# Substitutions in a minibinder against a DUF4829 protein

The target was a DUF4829 domain-containing protein from Bacillales.

Target sequence: MRYIVCVLFSLLLCLYPLRTEAIDERESCESQISSFVTGLRAETAKQAVELWILGVKNRSGAVQYAELSPLLQKQTRKAFADGHWTTGQSSPWVDHFQLKNVSKISKNKYRYTVVYDLITSYENFGSRTKTITVEKNPAVDETNWFITKITTRNAPYEAFTPAETILHE

Starting minibinder sequence: MTLEELLRLEIAVMERMMAGMRREARERGLDPGEYFYGSDTSEAALYRRLARALAQLKEALPAELRRKAQ

The predicted pose of the binder on its target:
Amino acid sequence: MRYIVCVLFSLLLCLYPLRTEAIDERESCESQISSFVTGLRAETAKQAVELWILGVKNRSGAVQYAELSPLLQKQTRKAFADGHWTTGQSSPWVDHFQLKNVSKISKNKYRYTVVYDLITSYENFGSRTKTITVEKNPAVDETNWFITKITTRNAPYEAFTPAETILHE
Amino acid sequence: MTLEELLRLEIAVMERMMAGMRREARERGLDPGEYFYGSDTSEAALYRRLARALAQLKEALPAELRRKAQ
């Protein structure tokens, strides 16, 4: 009886630190992502689009994620994490982004049309378009703007990011 | 992914983004230091925000490395 209790207690002590370290590491990473997101929150609608574009160009899931509304963040977090906070591909890649049009839908909602190229070292596959909706919710955050929708038409060879809604028609 | 790996990824991305912004400014004939720190454009304000975020990351990484060494 006494030896069985001592052996079980020793086994629990040996296993406990390993489980605690794994949980602490995951929670620390989640906390760091939260801190990164807070530091990169956009102060204008245009800034949200510009930061997201920089995130895409540099294959950073974390920068893209930081610009998303809380709802989109919840919907995309697993996909970003599964890709190790990296998106896109080395070839073909997207570049030459231009903000071609902005529509004011309301004082708290803008829609941007962004034109870009799909490129390899050998060939430019031509211009493509993304539509980005940016909103401010004063009831939640009086200062910051968040991306609430990104729509991109499906096309061959392009690697899309987790927050994009892909139109197949 | 470990916290150290995440911090290194975030730092590398921020440095790459900011270097790209400097390169594009030079292609437009601008001096990056004077432009990003002397202008009130939205682009210059964004660059300064990225610089602040990068500085915070560069403090956090050595702190994590010291924590792991203990």

All structures here were predicted, and each binding outcome was computed from the modelled interface, not measured.

## 1. S42N/L46F

For the binder in complex with the target, S42N/L46F was predicted to be strongly affinity-reducing. In binder helix 3, S42 had grazed target K46 and E50, while L46 had rested against target Q47 and L51. The mutant had no reliable pose. Phenylalanine may have crowded that patch, but the two effects could not be separated. The starting design remained the parent.

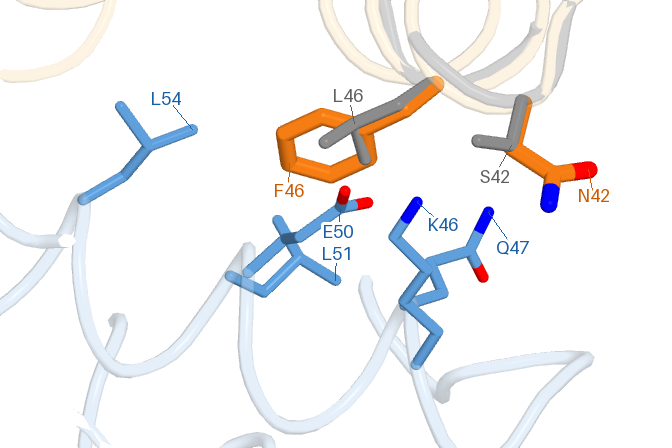
S42N/L46F laid onto the parent's pose, with old side chains in gray, new ones in orange and target K46, Q47, E50, L51 and L54 in blue. These views use one predicted model apiece and draw its polar contacts as dashes; the text follows the consensus of the predictions, so the two can differ.

## 2. V13S

V13S on the target: probable impairment of predicted binding. V13, in binder helix 1, had leaned on target S60, whereas serine only skimmed N58 and S60. The pose shifted: binder L6 and E10 gained contacts, but L3 lost its hold on target E25, S28 and Q32. Valine's nonpolar bulk may have helped seat the helix, and it was kept.

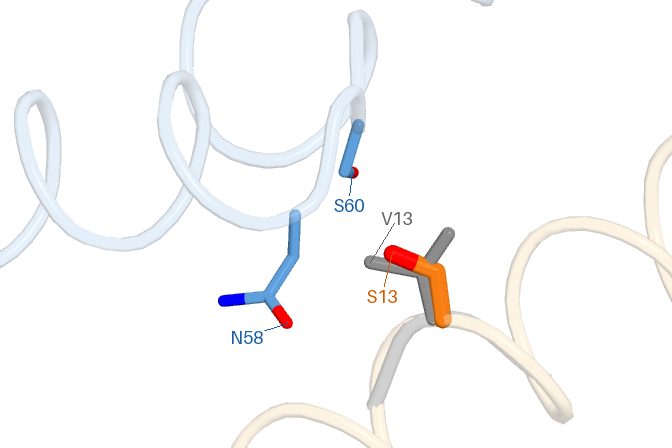
V13S beside target N58 and S60, with the parent laid onto the new pose.

## 3. M1L/L46F

With M1L/L46F applied, binding was expected to be greatly reduced. The binder's N-terminal M1 had only brushed target E25, C29 and H84. No dependable pose emerged, and the mutant was dropped. Suspicion fell on L46F, shared with the first mutant, though it was not tested alone.

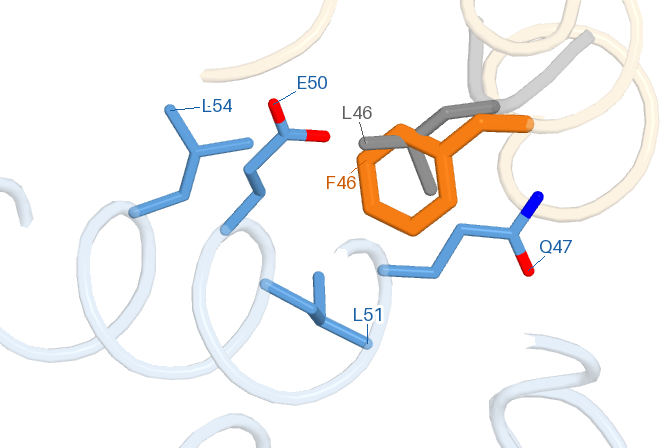
L46F beside target Q47, E50, L51 and L54.

## 4. L46H

Change: L46H. Predicted effect on the binder's hold: much looser. Replacing the leucine against target Q47 and L51 was enough by itself to leave the binder without a convincing placement. A rigid, polar ring probably suited this partly hydrophobic patch poorly. The parent stood.

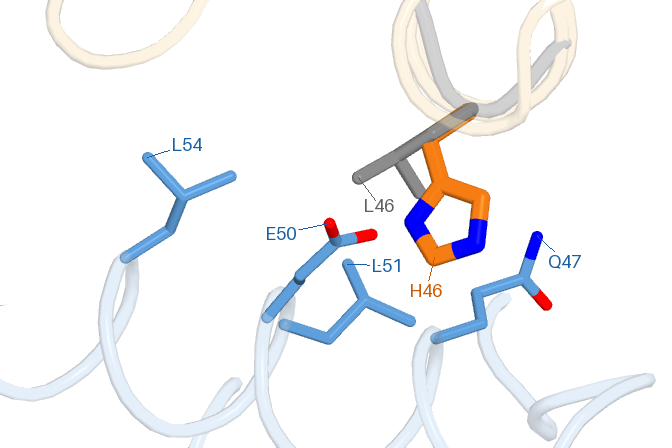
L46H laid onto the parent's pose, near target Q47, E50, L51 and L54.

## 5. L3K/S42V

Computed affinity after L3K/S42V: sharply reduced. At the start of binder helix 1, L3 had lain against target S28, C29 and Q32, its backbone hydrogen-bonded to E25. The mutant could not be placed reliably and was discarded. Lysine may have been too long or too charged there, although S42V could also have contributed.

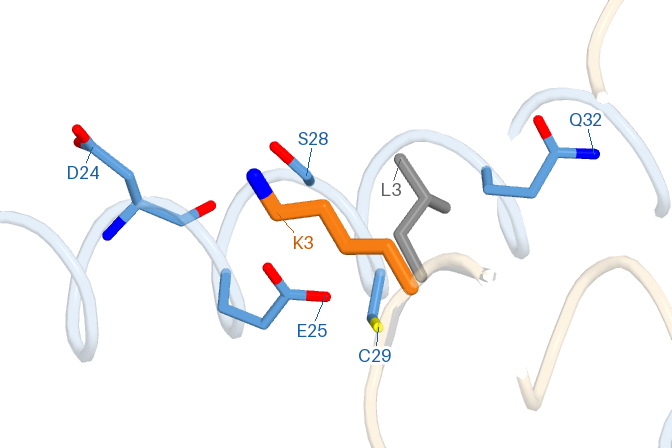
L3K laid onto the parent's pose, near target D24, E25, S28, C29 and Q32.

## 6. L3A

For the bound minibinder, L3A was predicted to be a strongly affinity-enhancing change. Alanine gave up target Q32 but kept S28, C29 and the backbone hydrogen bond to E25. Binder T2 now met target E25, binder L6 traded target C29 for W85, and binder E64 hydrogen-bonded to target S28. A small, helix-favoring side chain apparently let this end settle better. This mutant became the parent.

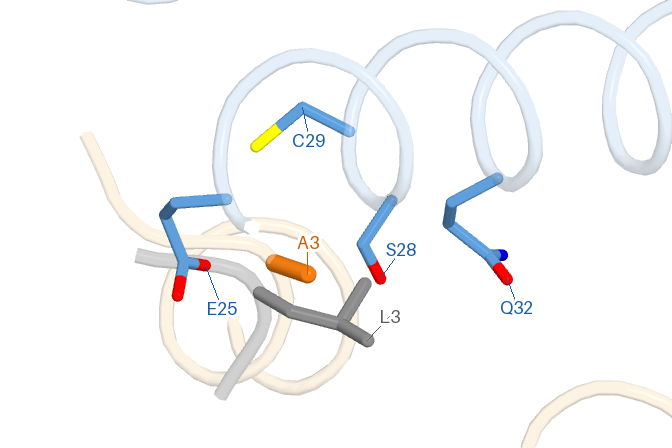
L3A beside target E25, S28, C29 and Q32.

## 7. L6I/R16T

L6I/R16T on the target: a large predicted impairment. In binder helix 1, L6 had touched target Q32, I33 and W85; isoleucine reached only C29 and I33. Binder R16 had hydrogen-bonded to the backbone of target N58, which threonine scarcely reached. Binder M1, T2 and L9 also lost contacts, though M21 picked up target L54. Either β-branched replacement could have been responsible, and neither was kept.

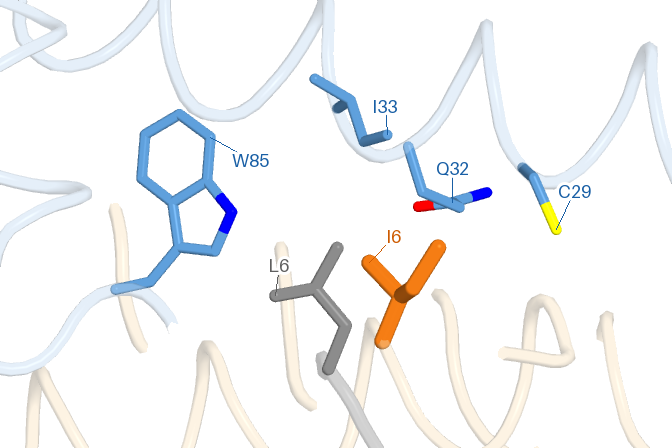
L6I among target C29, Q32, I33 and W85.

## 8. L46R

With L46R applied, modelled binding fell steeply. No trustworthy pose remained, so the parent was retained. Like histidine, arginine put a larger, polar group against target Q47 and L51, suggesting a preference for compact aliphatic side chains despite the nearby target E50.

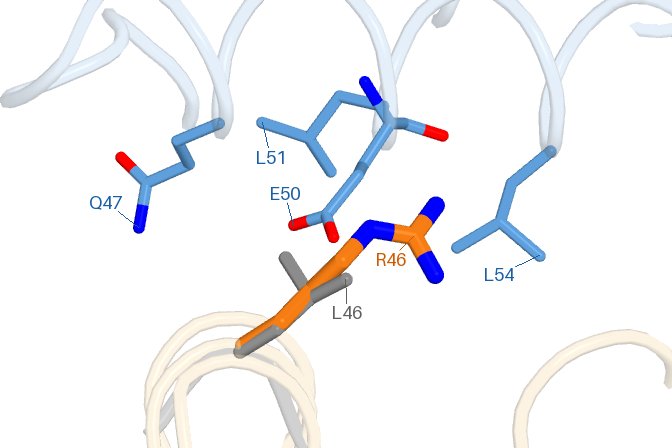
L46R laid onto the parent's pose, near target Q47, E50, L51 and L54.

## 9. E10F

Change: E10F. Predicted effect on the binder's hold: neither clearly tighter nor looser. E10, in binder helix 1, had hydrogen-bonded to target Q32 and touched F36. Phenylalanine instead nestled against target Q32, I33, F36 and A62, while binder L9 lost target W85. The new packing may have roughly offset the losses. E10 stayed in the parent.

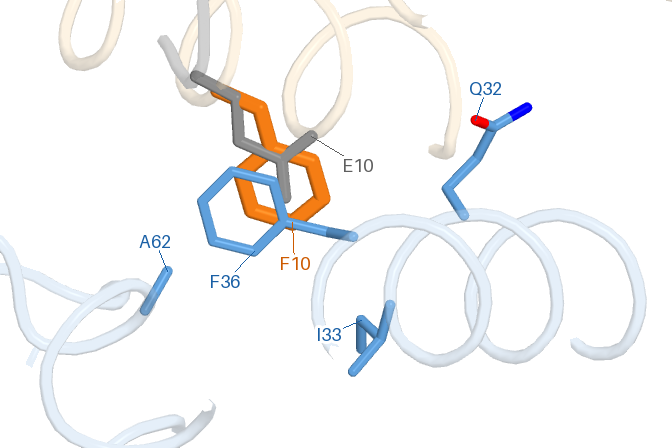
E10F among target Q32, I33, F36 and A62.

## 10. L9Q/E10R

Expected affinity after L9Q/E10R: greatly reduced. Glutamine replaced the helix 1 leucine that had covered target W85, and arginine reversed the charge beside target Q32 and F36. Either might have disturbed this largely nonpolar region, but without a credible pose the cause remained open. Both were dropped.

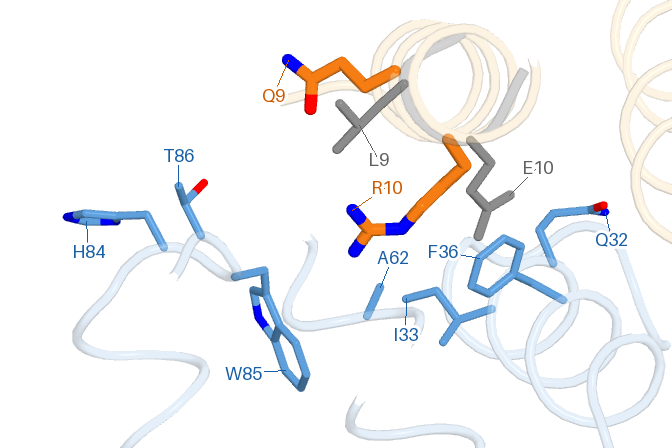
L9Q/E10R near target Q32, I33, F36, A62, H84, W85 and T86.

## 11. M14Y/A63E

For the binder on its target, M14Y/A63E was computed to be a severely affinity-reducing change. M14, in binder helix 1, had packed against target F36, while A63, in binder helix 3, had no consistent target contact. The mutant gave no reliable complex and was set aside. Burial of the tyrosine hydroxyl was a plausible cause, though A63E could not be excluded.

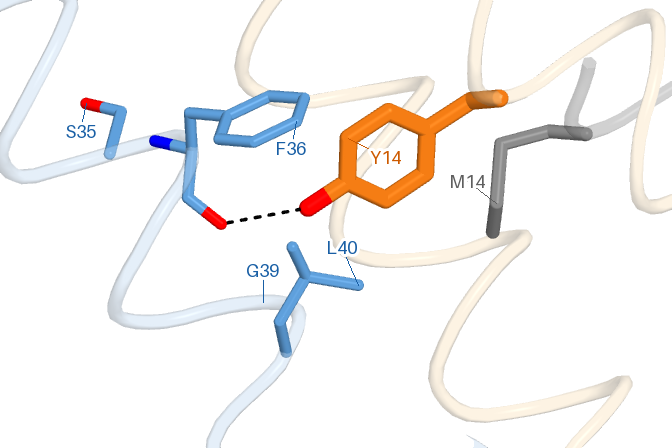
M14Y beside target S35, F36, G39 and L40.

## 12. M17L

M17L on the target: probable impairment, and a large one by prediction. M17, in binder helix 1, had spanned target L54, N58 and V63; leucine missed V63. Binder L9 also lost target W85, and binder R49 its hydrogen bond to target Q47. Methionine's flexible reach seemed to matter beyond hydrophobicity alone, and the parent kept it.

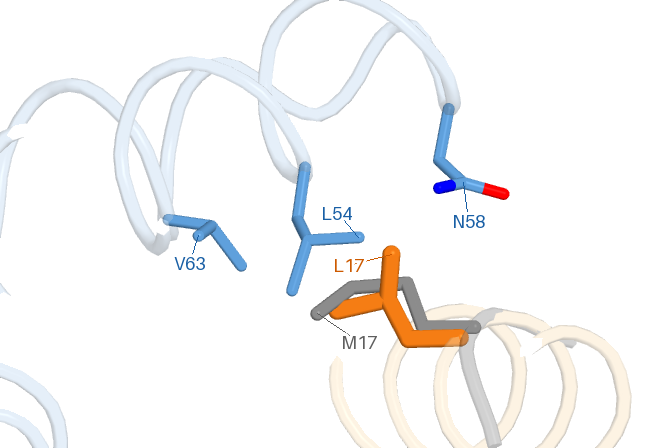
M17L among target L54, N58 and V63.

## 13. L6F

With L6F applied, binding was predicted to be enhanced. Phenylalanine kept leucine's contacts with target Q32, I33 and W85 and extended to F36 and A62. Binder M1 gained target W85 and binder E10 gained target A62, though binder R49 left target E43. The ring likely filled this hydrophobic pocket more completely. L6F joined L3A in the parent.

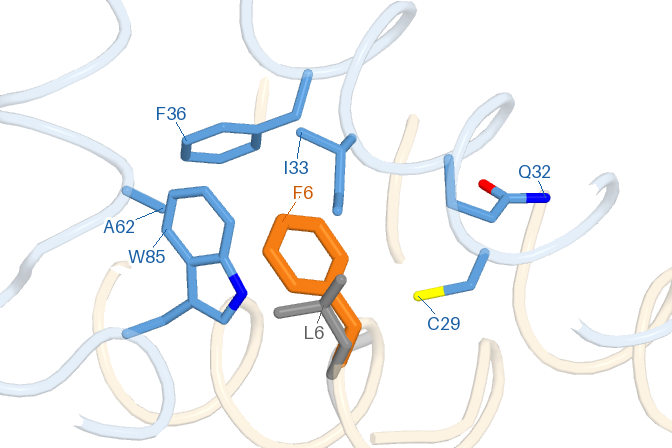
L6F among target C29, Q32, I33, F36, A62 and W85.

## 14. M14F

Change: M14F. Modelled effect on the binder's hold: about the same. Phenylalanine retained target F36 and added L40 and V63, and binder S42 gained a hydrogen bond to target K46. The contacts did not explain the lack of benefit, but an aromatic ring was evidently tolerated here. The parent was unchanged.

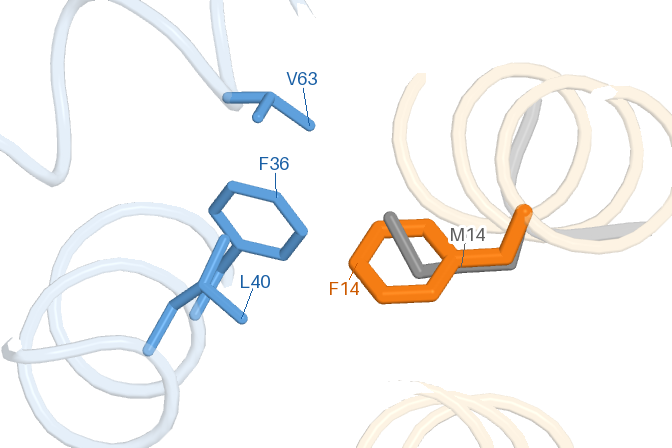
M14F beside target F36, L40 and V63.

## 15. R49E

Predicted affinity after R49E: much reduced. R49, in binder helix 3, had hydrogen-bonded to target Q47 and the backbone of G39 and R41. Glutamate could not donate such bonds and was probably repelled by target E43. The mutant lacked a convincing pose and was not kept.

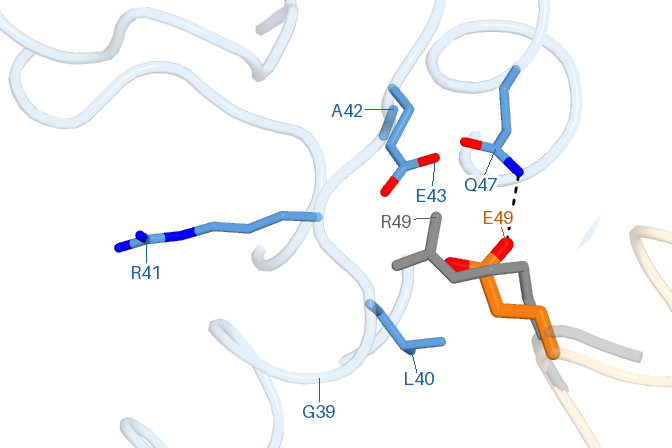
R49E near target G39, L40, R41, A42, E43 and Q47.

## 16. L46V/R49K

For the binder in complex with the target, L46V/R49K was predicted to be affinity-enhancing. In this parent, binder L46 had touched target L51 and L54; valine sat against Q47, E50 and L51. Lysine kept only the target R41 backbone among arginine's hydrogen-bond partners, but lay along L40 and Q47 and formed a salt bridge with E43. Binder M21, S42 and L50 also gained packing. A compact side chain and a new charge pair may both have helped, but neither was isolated. Both were carried forward.

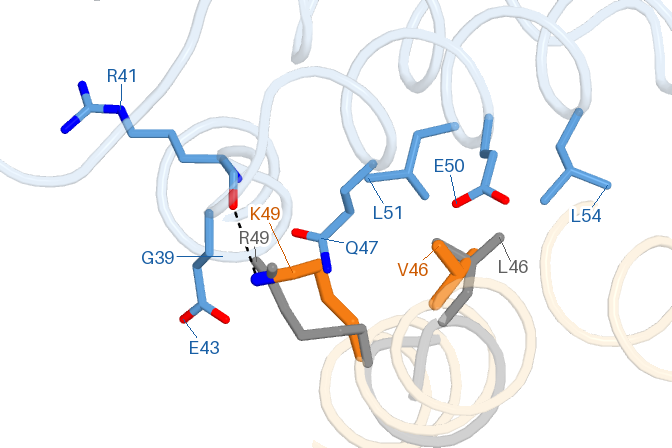
L46V/R49K near target G39, R41, E43, Q47, E50, L51 and L54.

## The resulting design and what the target favored

The best design was L3A/L6F/L46V/R49K, predicted to bind far better than the start.

Final sequence: MTAEEFLRLEIAVMERMMAGMRREARERGLDPGEYFYGSDTSEAAVYRKLARALAQLKEALPAELRRKAQ

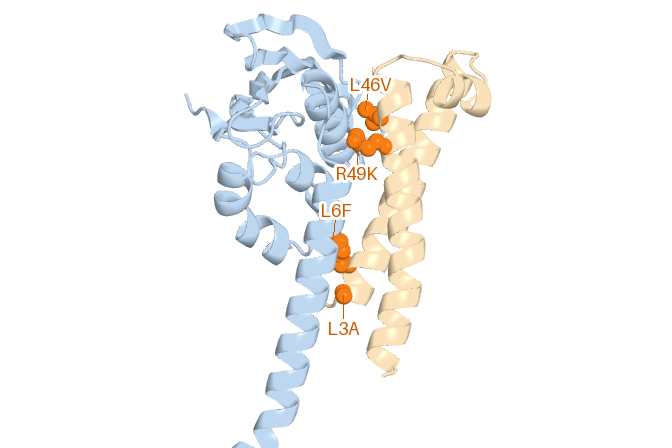
The whole final complex, with the target in pale blue, the binder in pale orange and the side chains of L3A/L6F/L46V/R49K as orange spheres.

On binder helix 1, the predictions favored a small residue at position 3 against target S28 and C29, and phenylalanine at 6 among target I33, F36, A62 and W85. They preferred valine to serine at binder position 13, and methionine to leucine at 17, where it reached target V63. Binder positions 10 and 14 accepted phenylalanine without benefit, so extra contacts alone did not ensure tighter predicted binding.

On binder helix 3, they favored a compact aliphatic residue at 46 against target L51, and a positively charged hydrogen-bond donor at 49 facing the target's R41 backbone and E43. The clearest things to avoid were large polar side chains at binder position 46, negative charge at 49 and shortened reach at 17.